A surface that mixes greasy side chains with charged ones sets a binder two tasks at once: it has to cover the hydrophobic patches snugly, and it has to give the neighboring charges either a partner or access to water. The site considered here, on globin CTT-X from the midge Chironomus thummi thummi, is such a surface, with leucines and phenylalanines lying among acidic and basic residues.

The target sequence is: DPEWHTLDAHEVEQVQATWKAVSHDEVEILYTVFKAHPDIMAKFPKFAGKDLEAIKDTADFAVHASRIIGFFGEYVTLLGSSGNQAAIRTLLHDLGVFHKTRGITKAQFGEFRETMTAYLKGHNKWNADISHSWDDAFDKAFSVIFEVLES

The starting design, a minibinder of 91 residues, is: GGDDAADLAELRRELRRIFRRLAASGGIDHVGAVLALHRLADRFADNPDAQALIEDFRQFMLDFLPEFGWYPIEPVSAEAAERLLDEFFNR

Structure prediction before any mutation:
Amino acid sequence: DPEWHTLDAHEVEQVQATWKAVSHDEVEILYTVFKAHPDIMAKFPKFAGKDLEAIKDTADFAVHASRIIGFFGEYVTLLGSSGNQAAIRTLLHDLGVFHKTRGITKAQFGEFRETMTAYLKGHNKWNADISHSWDDAFDKAFSVIFEVLES
Amino acid sequence: GGDDAADLAELRRELRRIFRRLAASGGIDHVGAVLALHRLADRFADNPDAQALIEDFRQFMLDFLPEFGWYPIEPVSAEAAERLLDEFFNR
């Protein structure tokens, strides 16, 4: 099970630097997630059952990508600020509550993690240190989110 | 305390400001709202009534998350926001 913990400064630096390389790609990241995992796309009322290629360039898709991937970027940003741990936990709790009401599963969060990790790896020089730092970042977030999903 | 009563009055004003920004942004300012609530909790750490009010207010905001929507977000009118705030503080 993922556990709550505080990333050290080196891990935060690696996560933030590698995120910066893709932080402007919100639409492409969400598209990549939906393409790889149609079961995730099916959970979005505005997009369920539609042709992904047709919706990719729409304003609605851009707004959703900005919110979803943008929140992920906010999480990464907050990791670098000392004293934010309680606020981070609250935000992750609220995210968990929201996704539980939509019937999002632990497996689907795992699918997002898998796709995001692959995307990051494809857009950065990558090594075991960076991989471990991202594992810690995801484990931290999932520790709270999964606790809410299972409640 | 009299300091406690002044603290709660100030806290209520700050909570109204937080919700007004959240409502006007259609929920986009959720991260900012959570950060602001935690700063208020730290500021009033020695005031149990303030802590209880902050927690109640957090639940009030969470109860309306689907209405504000993380996706899609629909702004709440200023009039509706004030009505919700009045109902919360007069509970």

All structures and binding changes described here are computed, with nothing measured at the bench. At the outset, the binder meets the globin through its second and third helices and the loop that follows them. Each candidate makes one or more substitutions in the incumbent, meaning the best design so far, and is compared with it.

The first candidate is Arg58Val, in the binder's third helix, where the arginine rests against target Thr90 and forms a salt bridge with target Asp94. This variant is predicted to be a far weaker binder than the starting design. It has no reliable modelled pose, so there are no new contacts to inspect. A short, branched valine cannot pair with a carboxylate and is less comfortable in a helix, either of which could account for the loss.

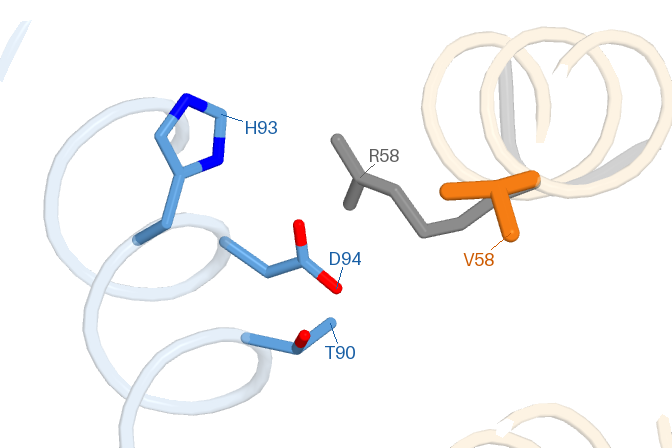
Arg58Val laid onto the earlier design's pose, with the old side chain in gray, the new one in orange, and target Thr90, His93 and Asp94 in blue. In every panel, a dashed line is a polar contact in that particular model; the text goes by what most predictions agree on, which may be fewer bonds.

Leu65Glu puts a charge farther along the same helix, replacing a leucine that has no consistent contact with the target. In the prediction, the substitution leaves the complex about as stable as before, and it is not kept. The glutamate finds no partner either, which probably explains the indifference. Binder His30 stops packing against target Asp94, at no evident cost.

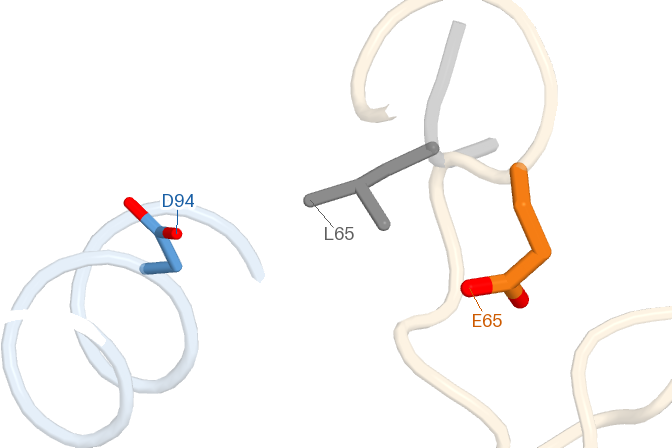
Leu65Glu, shown with target Asp94.

Phe68Tyr adds a hydroxyl to a ring in the binder's loop that makes no lasting contact with the globin. It is expected to improve binding, and this candidate becomes the incumbent. The tyrosine lies against target Phe71 and Phe98, and binder Leu62 and Leu65 now reach Phe98 too, although binder Tyr71 loses target Phe44. The hydroxyl has no identified hydrogen-bond partner, so the gain may come from a repositioning that covers the target's aromatic patch better.

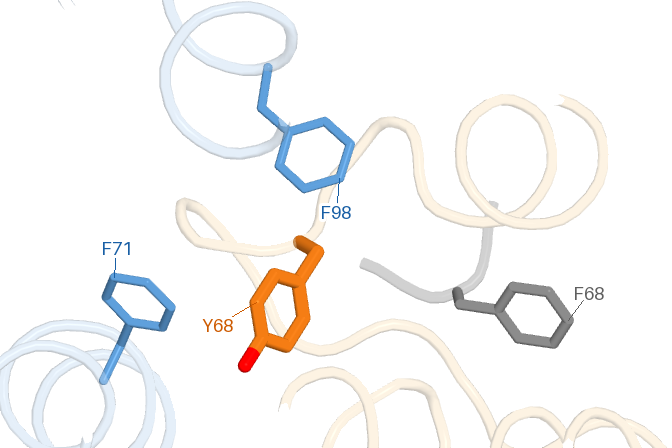
Phe68Tyr beside target Phe71 and Phe98, with the old binder laid onto the new pose.

The next candidate combines Val34Ala, Leu35Phe and Tyr68Phe. In the binder's second helix, Val34 touches target Ala87, Thr90 and Leu91, and Leu35 touches target Leu78; the loop's Tyr68 sits against target Phe71 and Phe98. Carrying all three substitutions, the binder is predicted to be severely impaired relative to the incumbent, and it cannot be placed with confidence. A gap at 34, crowding at 35 and the reversal of the earlier gain could each contribute, but their effects cannot be separated.

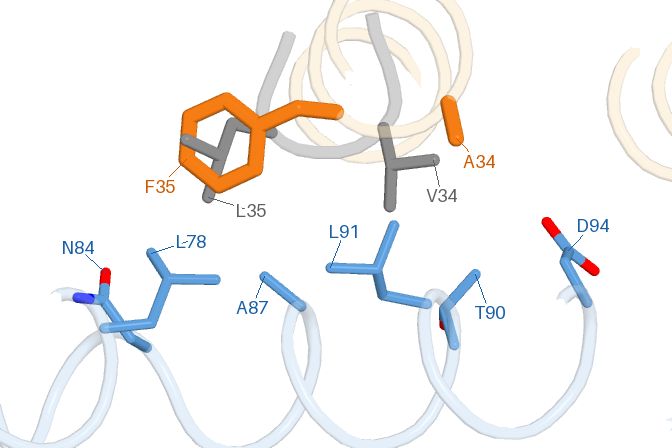
Val34Ala and Leu35Phe, with target residues including Leu78, Ala87, Thr90 and Leu91.

Val31Phe, Val34Asp and Glu67Gln also arrive together. Binder Val31, in the second helix, contacts target Phe71, Glu74 and Leu91, next to the patch under Val34, while Glu67 in the third helix forms a salt bridge with target Arg102. The resulting variant is computed to be a much weaker binder, with no trustworthy pose. Forcing a large ring and a carboxylate toward target Leu91 is a plausible cause, though no single substitution can be blamed.

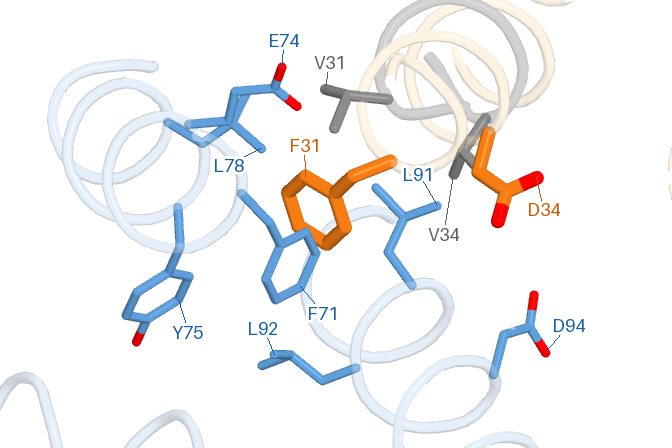
Val31Phe and Val34Asp among target residues including Phe71, Glu74, Leu78, Leu91 and Asp94.

Tyr71Phe removes the hydroxyl from a binder loop residue that leans on target Pro45 and His64. The predicted outcome is a less stable complex. No dependable arrangement emerges for this candidate, but since the ring is retained, the result suggests that the tyrosine's polar tip matters.

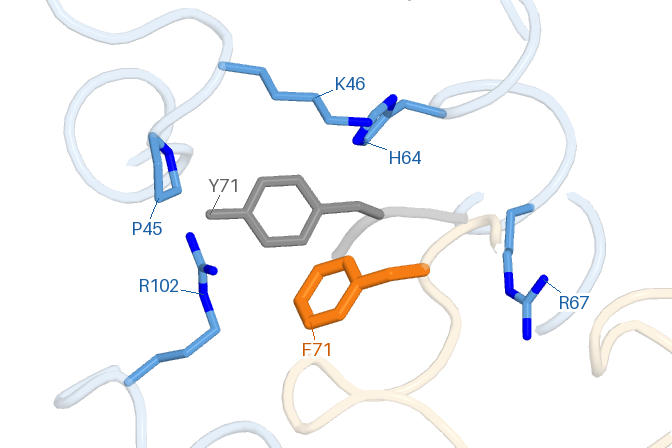
Tyr71Phe, with target Pro45, Lys46, His64, Arg67 and Arg102.

Glu67Ala trims the binder glutamate that pairs with target Arg102 down to a methyl group. It is expected to leave binding essentially as is, and the incumbent stays. The alanine makes no regular contact with the target, so the salt bridge appears dispensable. Ion pairs near solvent often bring little net benefit, because water already satisfies both charges well.

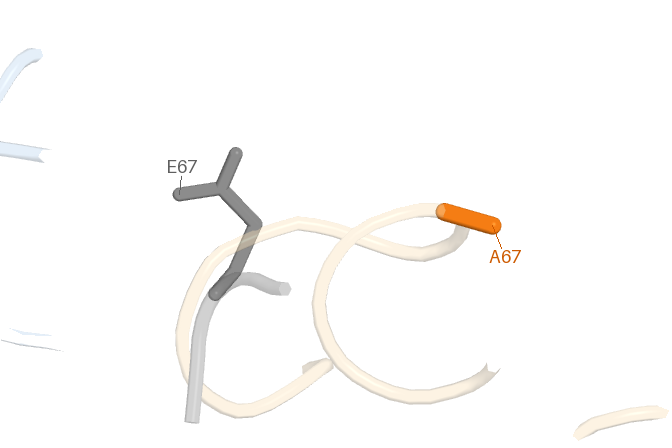
Glu67Ala, with the old binder laid onto the new pose and no target residue near enough to draw.

Val34Leu adds one carbon to the binder side chain that sits against target Ala87, Thr90 and Leu91. With it, the binder is greatly impaired in predicted binding, and its position on the globin becomes uncertain. Leucine is also hydrophobic, so shape is the likely problem. Where helices pack closely, a longer side chain can hold the whole surface apart.

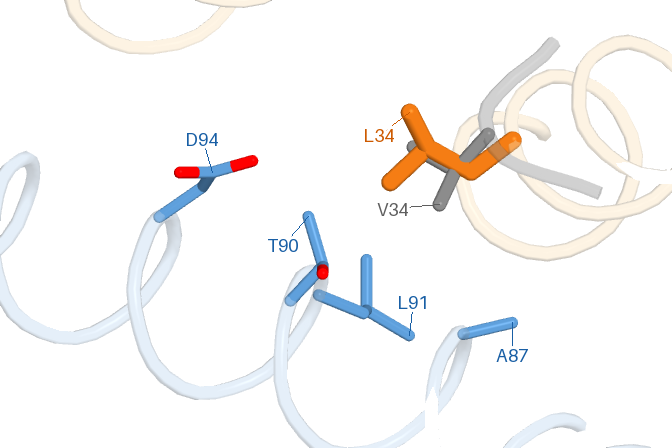
Val34Leu, facing target Ala87, Thr90, Leu91 and Asp94.

Trp70Val replaces a binder loop residue that touches target Lys43, Phe44, His99, Arg102 and Ile104 and has a backbone hydrogen bond with target His64. The variant is modelled as about an equally effective binder, and it is not adopted. The valine contacts target Leu95 instead, while binder Tyr71 and Pro72 let go of target Pro45 and Val63, respectively. Perhaps the loop can settle in more than one way; a long list of contacts evidently need not make a residue essential.

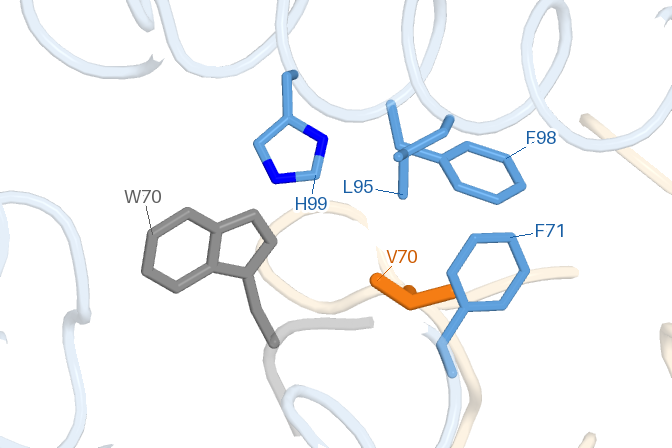
Trp70Val near target Phe71, Leu95, Phe98 and His99, with the old binder laid onto the new pose.

Glu67Leu returns to the binder's partner for target Arg102, this time with a sizable hydrophobic side chain. The substitution is computed to destabilize the complex. The leucine gains no steady hold, binder Leu62 and Leu65 come away from target Phe98, and binder Pro72 loses target Val63. Since alanine is tolerated here, the missing salt bridge is a poor explanation. More likely, leucine shifts the end of the helix and disturbs its neighbors' packing.

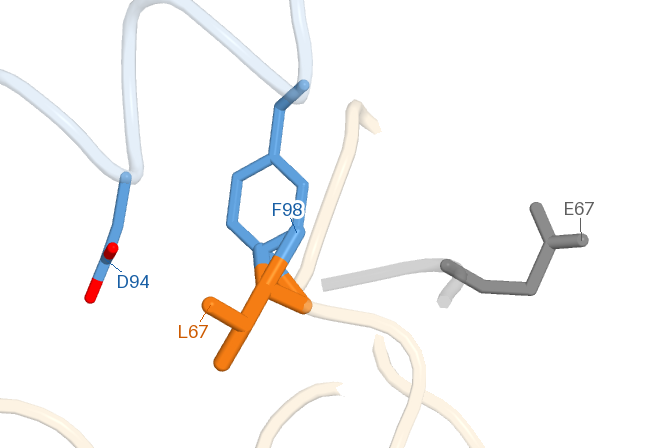
Glu67Leu with target Asp94 and Phe98, the old binder laid onto the new pose.

His30Tyr, Arg58His and Gly69Met alter both contacting helices and the loop. Binder His30 lies against target Leu91, Asp94 and Phe98 and hydrogen-bonds to Asp94; Arg58 touches target Thr90 and pairs with that same aspartate; Gly69 only grazes target Ile68. Carrying this trio, the binder is improved in predicted binding and takes over as the incumbent.

Tyr30 keeps the hydrogen bond and the packing with Leu91 and Asp94. His58 rests against Thr90 and Asp94 and also hydrogen-bonds to the aspartate, while Met69 reaches target Leu95. The added hydrophobic contact may help, but credit belongs to the set. Taken with the valine result, this suggests that position 58 can do without a salt bridge if it still offers Asp94 a polar partner.

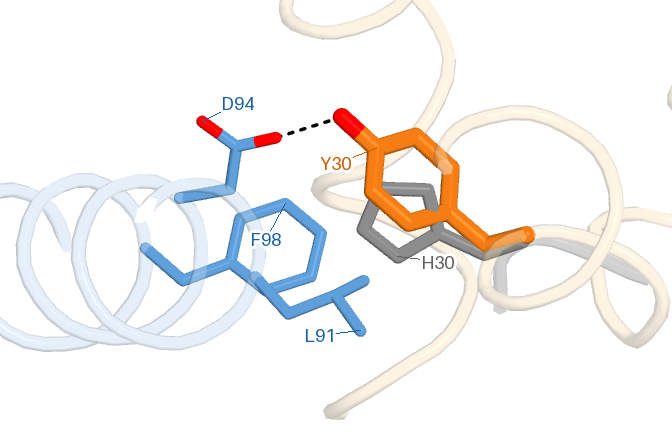
His30Tyr, with target Leu91, Asp94 and Phe98.

Pro66Glu changes a residue late in the binder's third helix that just brushes target Phe98. This variant is predicted to be a stronger binder and becomes the new incumbent. The glutamate is no more engaged with Phe98 than the proline, but binder Tyr30 gains contact with target Phe71, and binder Tyr68 gains a backbone hydrogen bond with target Arg67. The effect is probably indirect: removing proline restores a backbone NH and may let the helix and loop settle more favorably.

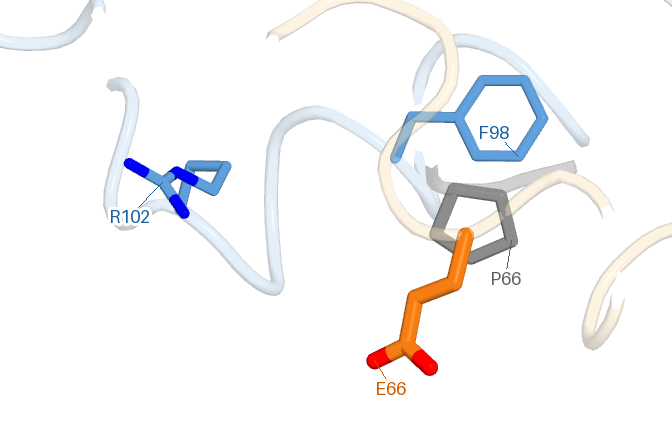
Pro66Glu, alongside target Phe98 and Arg102.

Tyr71Asn puts a small amide in the binder's loop, where the tyrosine now rests on target Pro45 and shares a backbone hydrogen bond with target Arg67. The modelled result is a destabilized complex. Asparagine only skims target Pro45 and His64, and the salt bridge from binder Glu67 to target Arg102 disappears. Polarity alone seems insufficient here, presumably because it takes a ring to reach and cover the proline.

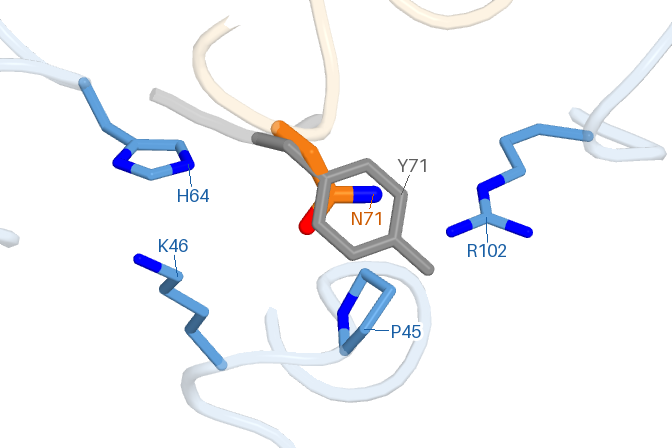
Tyr71Asn, with target Pro45, Lys46, His64 and Arg102.

Another candidate joins Leu35Ala, Met69Ala and Tyr71Pro. In the incumbent, Leu35 covers target Leu78, Met69 lies among target Ile68, Leu95 and Phe98, and Tyr71 engages target Pro45 and Arg67. The combination is expected to weaken binding sharply, and it yields no convincing pose. The alanines remove hydrophobic surface while proline restricts the loop's backbone, so the damage may well be shared.

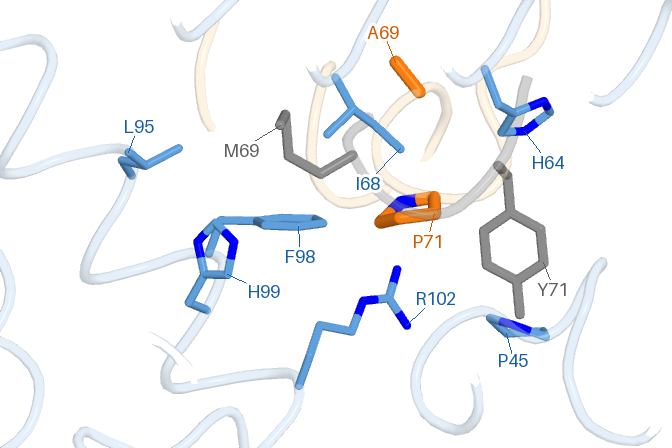
Tyr71Pro and Met69Ala, with target residues including Pro45, His64, Ile68, Leu95 and Phe98.

Tyr71Phe comes up again, now in an incumbent whose tyrosine contacts target Pro45 and Arg67. With this substitution, the binder is impaired in computed binding. The phenylalanine does settle against target Pro45 and Lys46, and binder Met69 trades target Ile68 for target Phe71. However, binder Tyr30 loses target Phe71, and binder Tyr68 loses its backbone hydrogen bond with target Arg67. A setback in two backgrounds suggests that the hydroxyl helps position the loop, though the contacts do not show how.

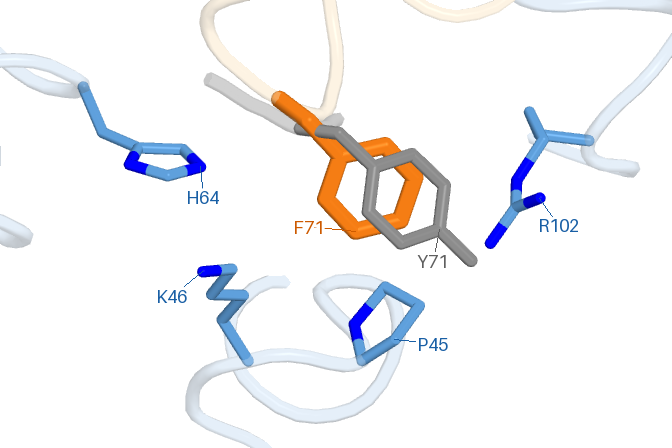
Tyr71Phe, shown near target Pro45, Lys46, His64 and Arg102.

Glu74Phe swaps a charge for an aromatic ring at a binder loop position with no persistent target contact. The variant is predicted to be a far weaker binder than the incumbent. The phenylalanine finds no partner, and binder Glu67, Met69 and Trp70 lose their contacts with target Arg102, Ile68 and Lys43, respectively. The new ring may reshape the loop, but these losses do not readily explain so large a drop.

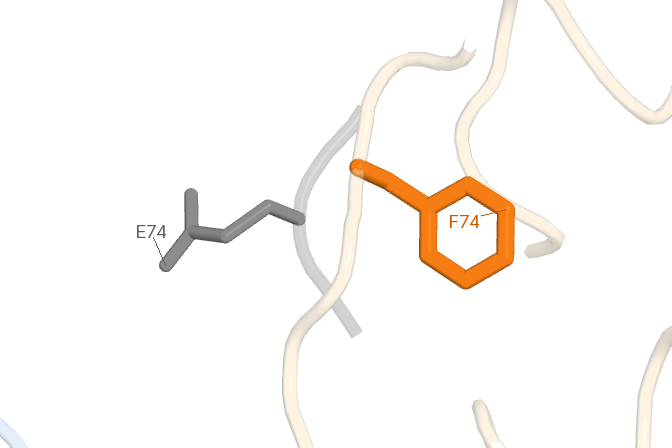
Glu74Phe on the binder, with no target residue close enough to be shown.

The best design overall is therefore the incumbent established by Pro66Glu, which also carries His30Tyr, Arg58His, Phe68Tyr and Gly69Met. It is predicted to bind far better than the starting design, and its interface is modelled with confidence.

Its sequence is: GGDDAADLAELRRELRRIFRRLAASGGIDYVGAVLALHRLADRFADNPDAQALIEDFHQFMLDFLEEYMWYPIEPVSAEAAERLLDEFFNR

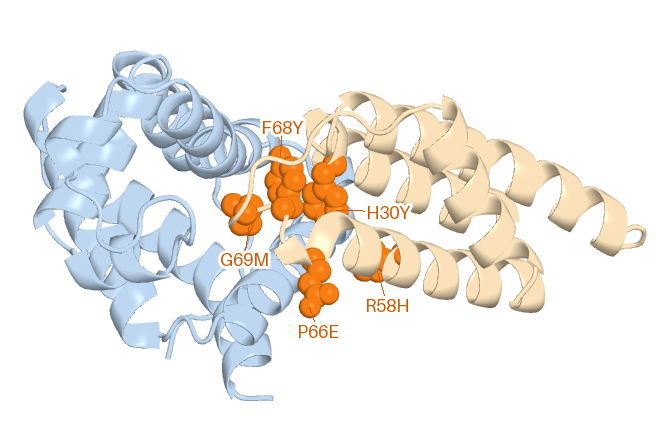
The whole final complex, with the target in pale blue, the binder in pale orange and the side chains that differ from the start as orange spheres.

For this target, the predictions favor a closely fitted helix, with binder Val31 and Val34 against target Leu91, Leu35 over target Leu78, and His38 hydrogen-bonded to target Thr90. The evidence is clearest at position 34, where even leucine is very costly; positions 31 and 35 change only in combinations, and 38 is untested. Beside this patch, target Asp94 is best served by hydrogen-bond donors at binder positions 30 and 58, here tyrosine and histidine.

Farther along, the favored design covers target Phe98 with binder Leu62, Leu65 and Met69, has glutamate in place of proline at 66, and uses tyrosine in preference to phenylalanine at both 68 and 71. The Glu67 salt bridge and the bulk of Trp70 each look negotiable. The predictions argue against extra bulk at binder position 34, valine at 58, the loss of either ring or hydroxyl at 71, and large hydrophobic side chains at 67 or 74, where they find nothing on the target to cover.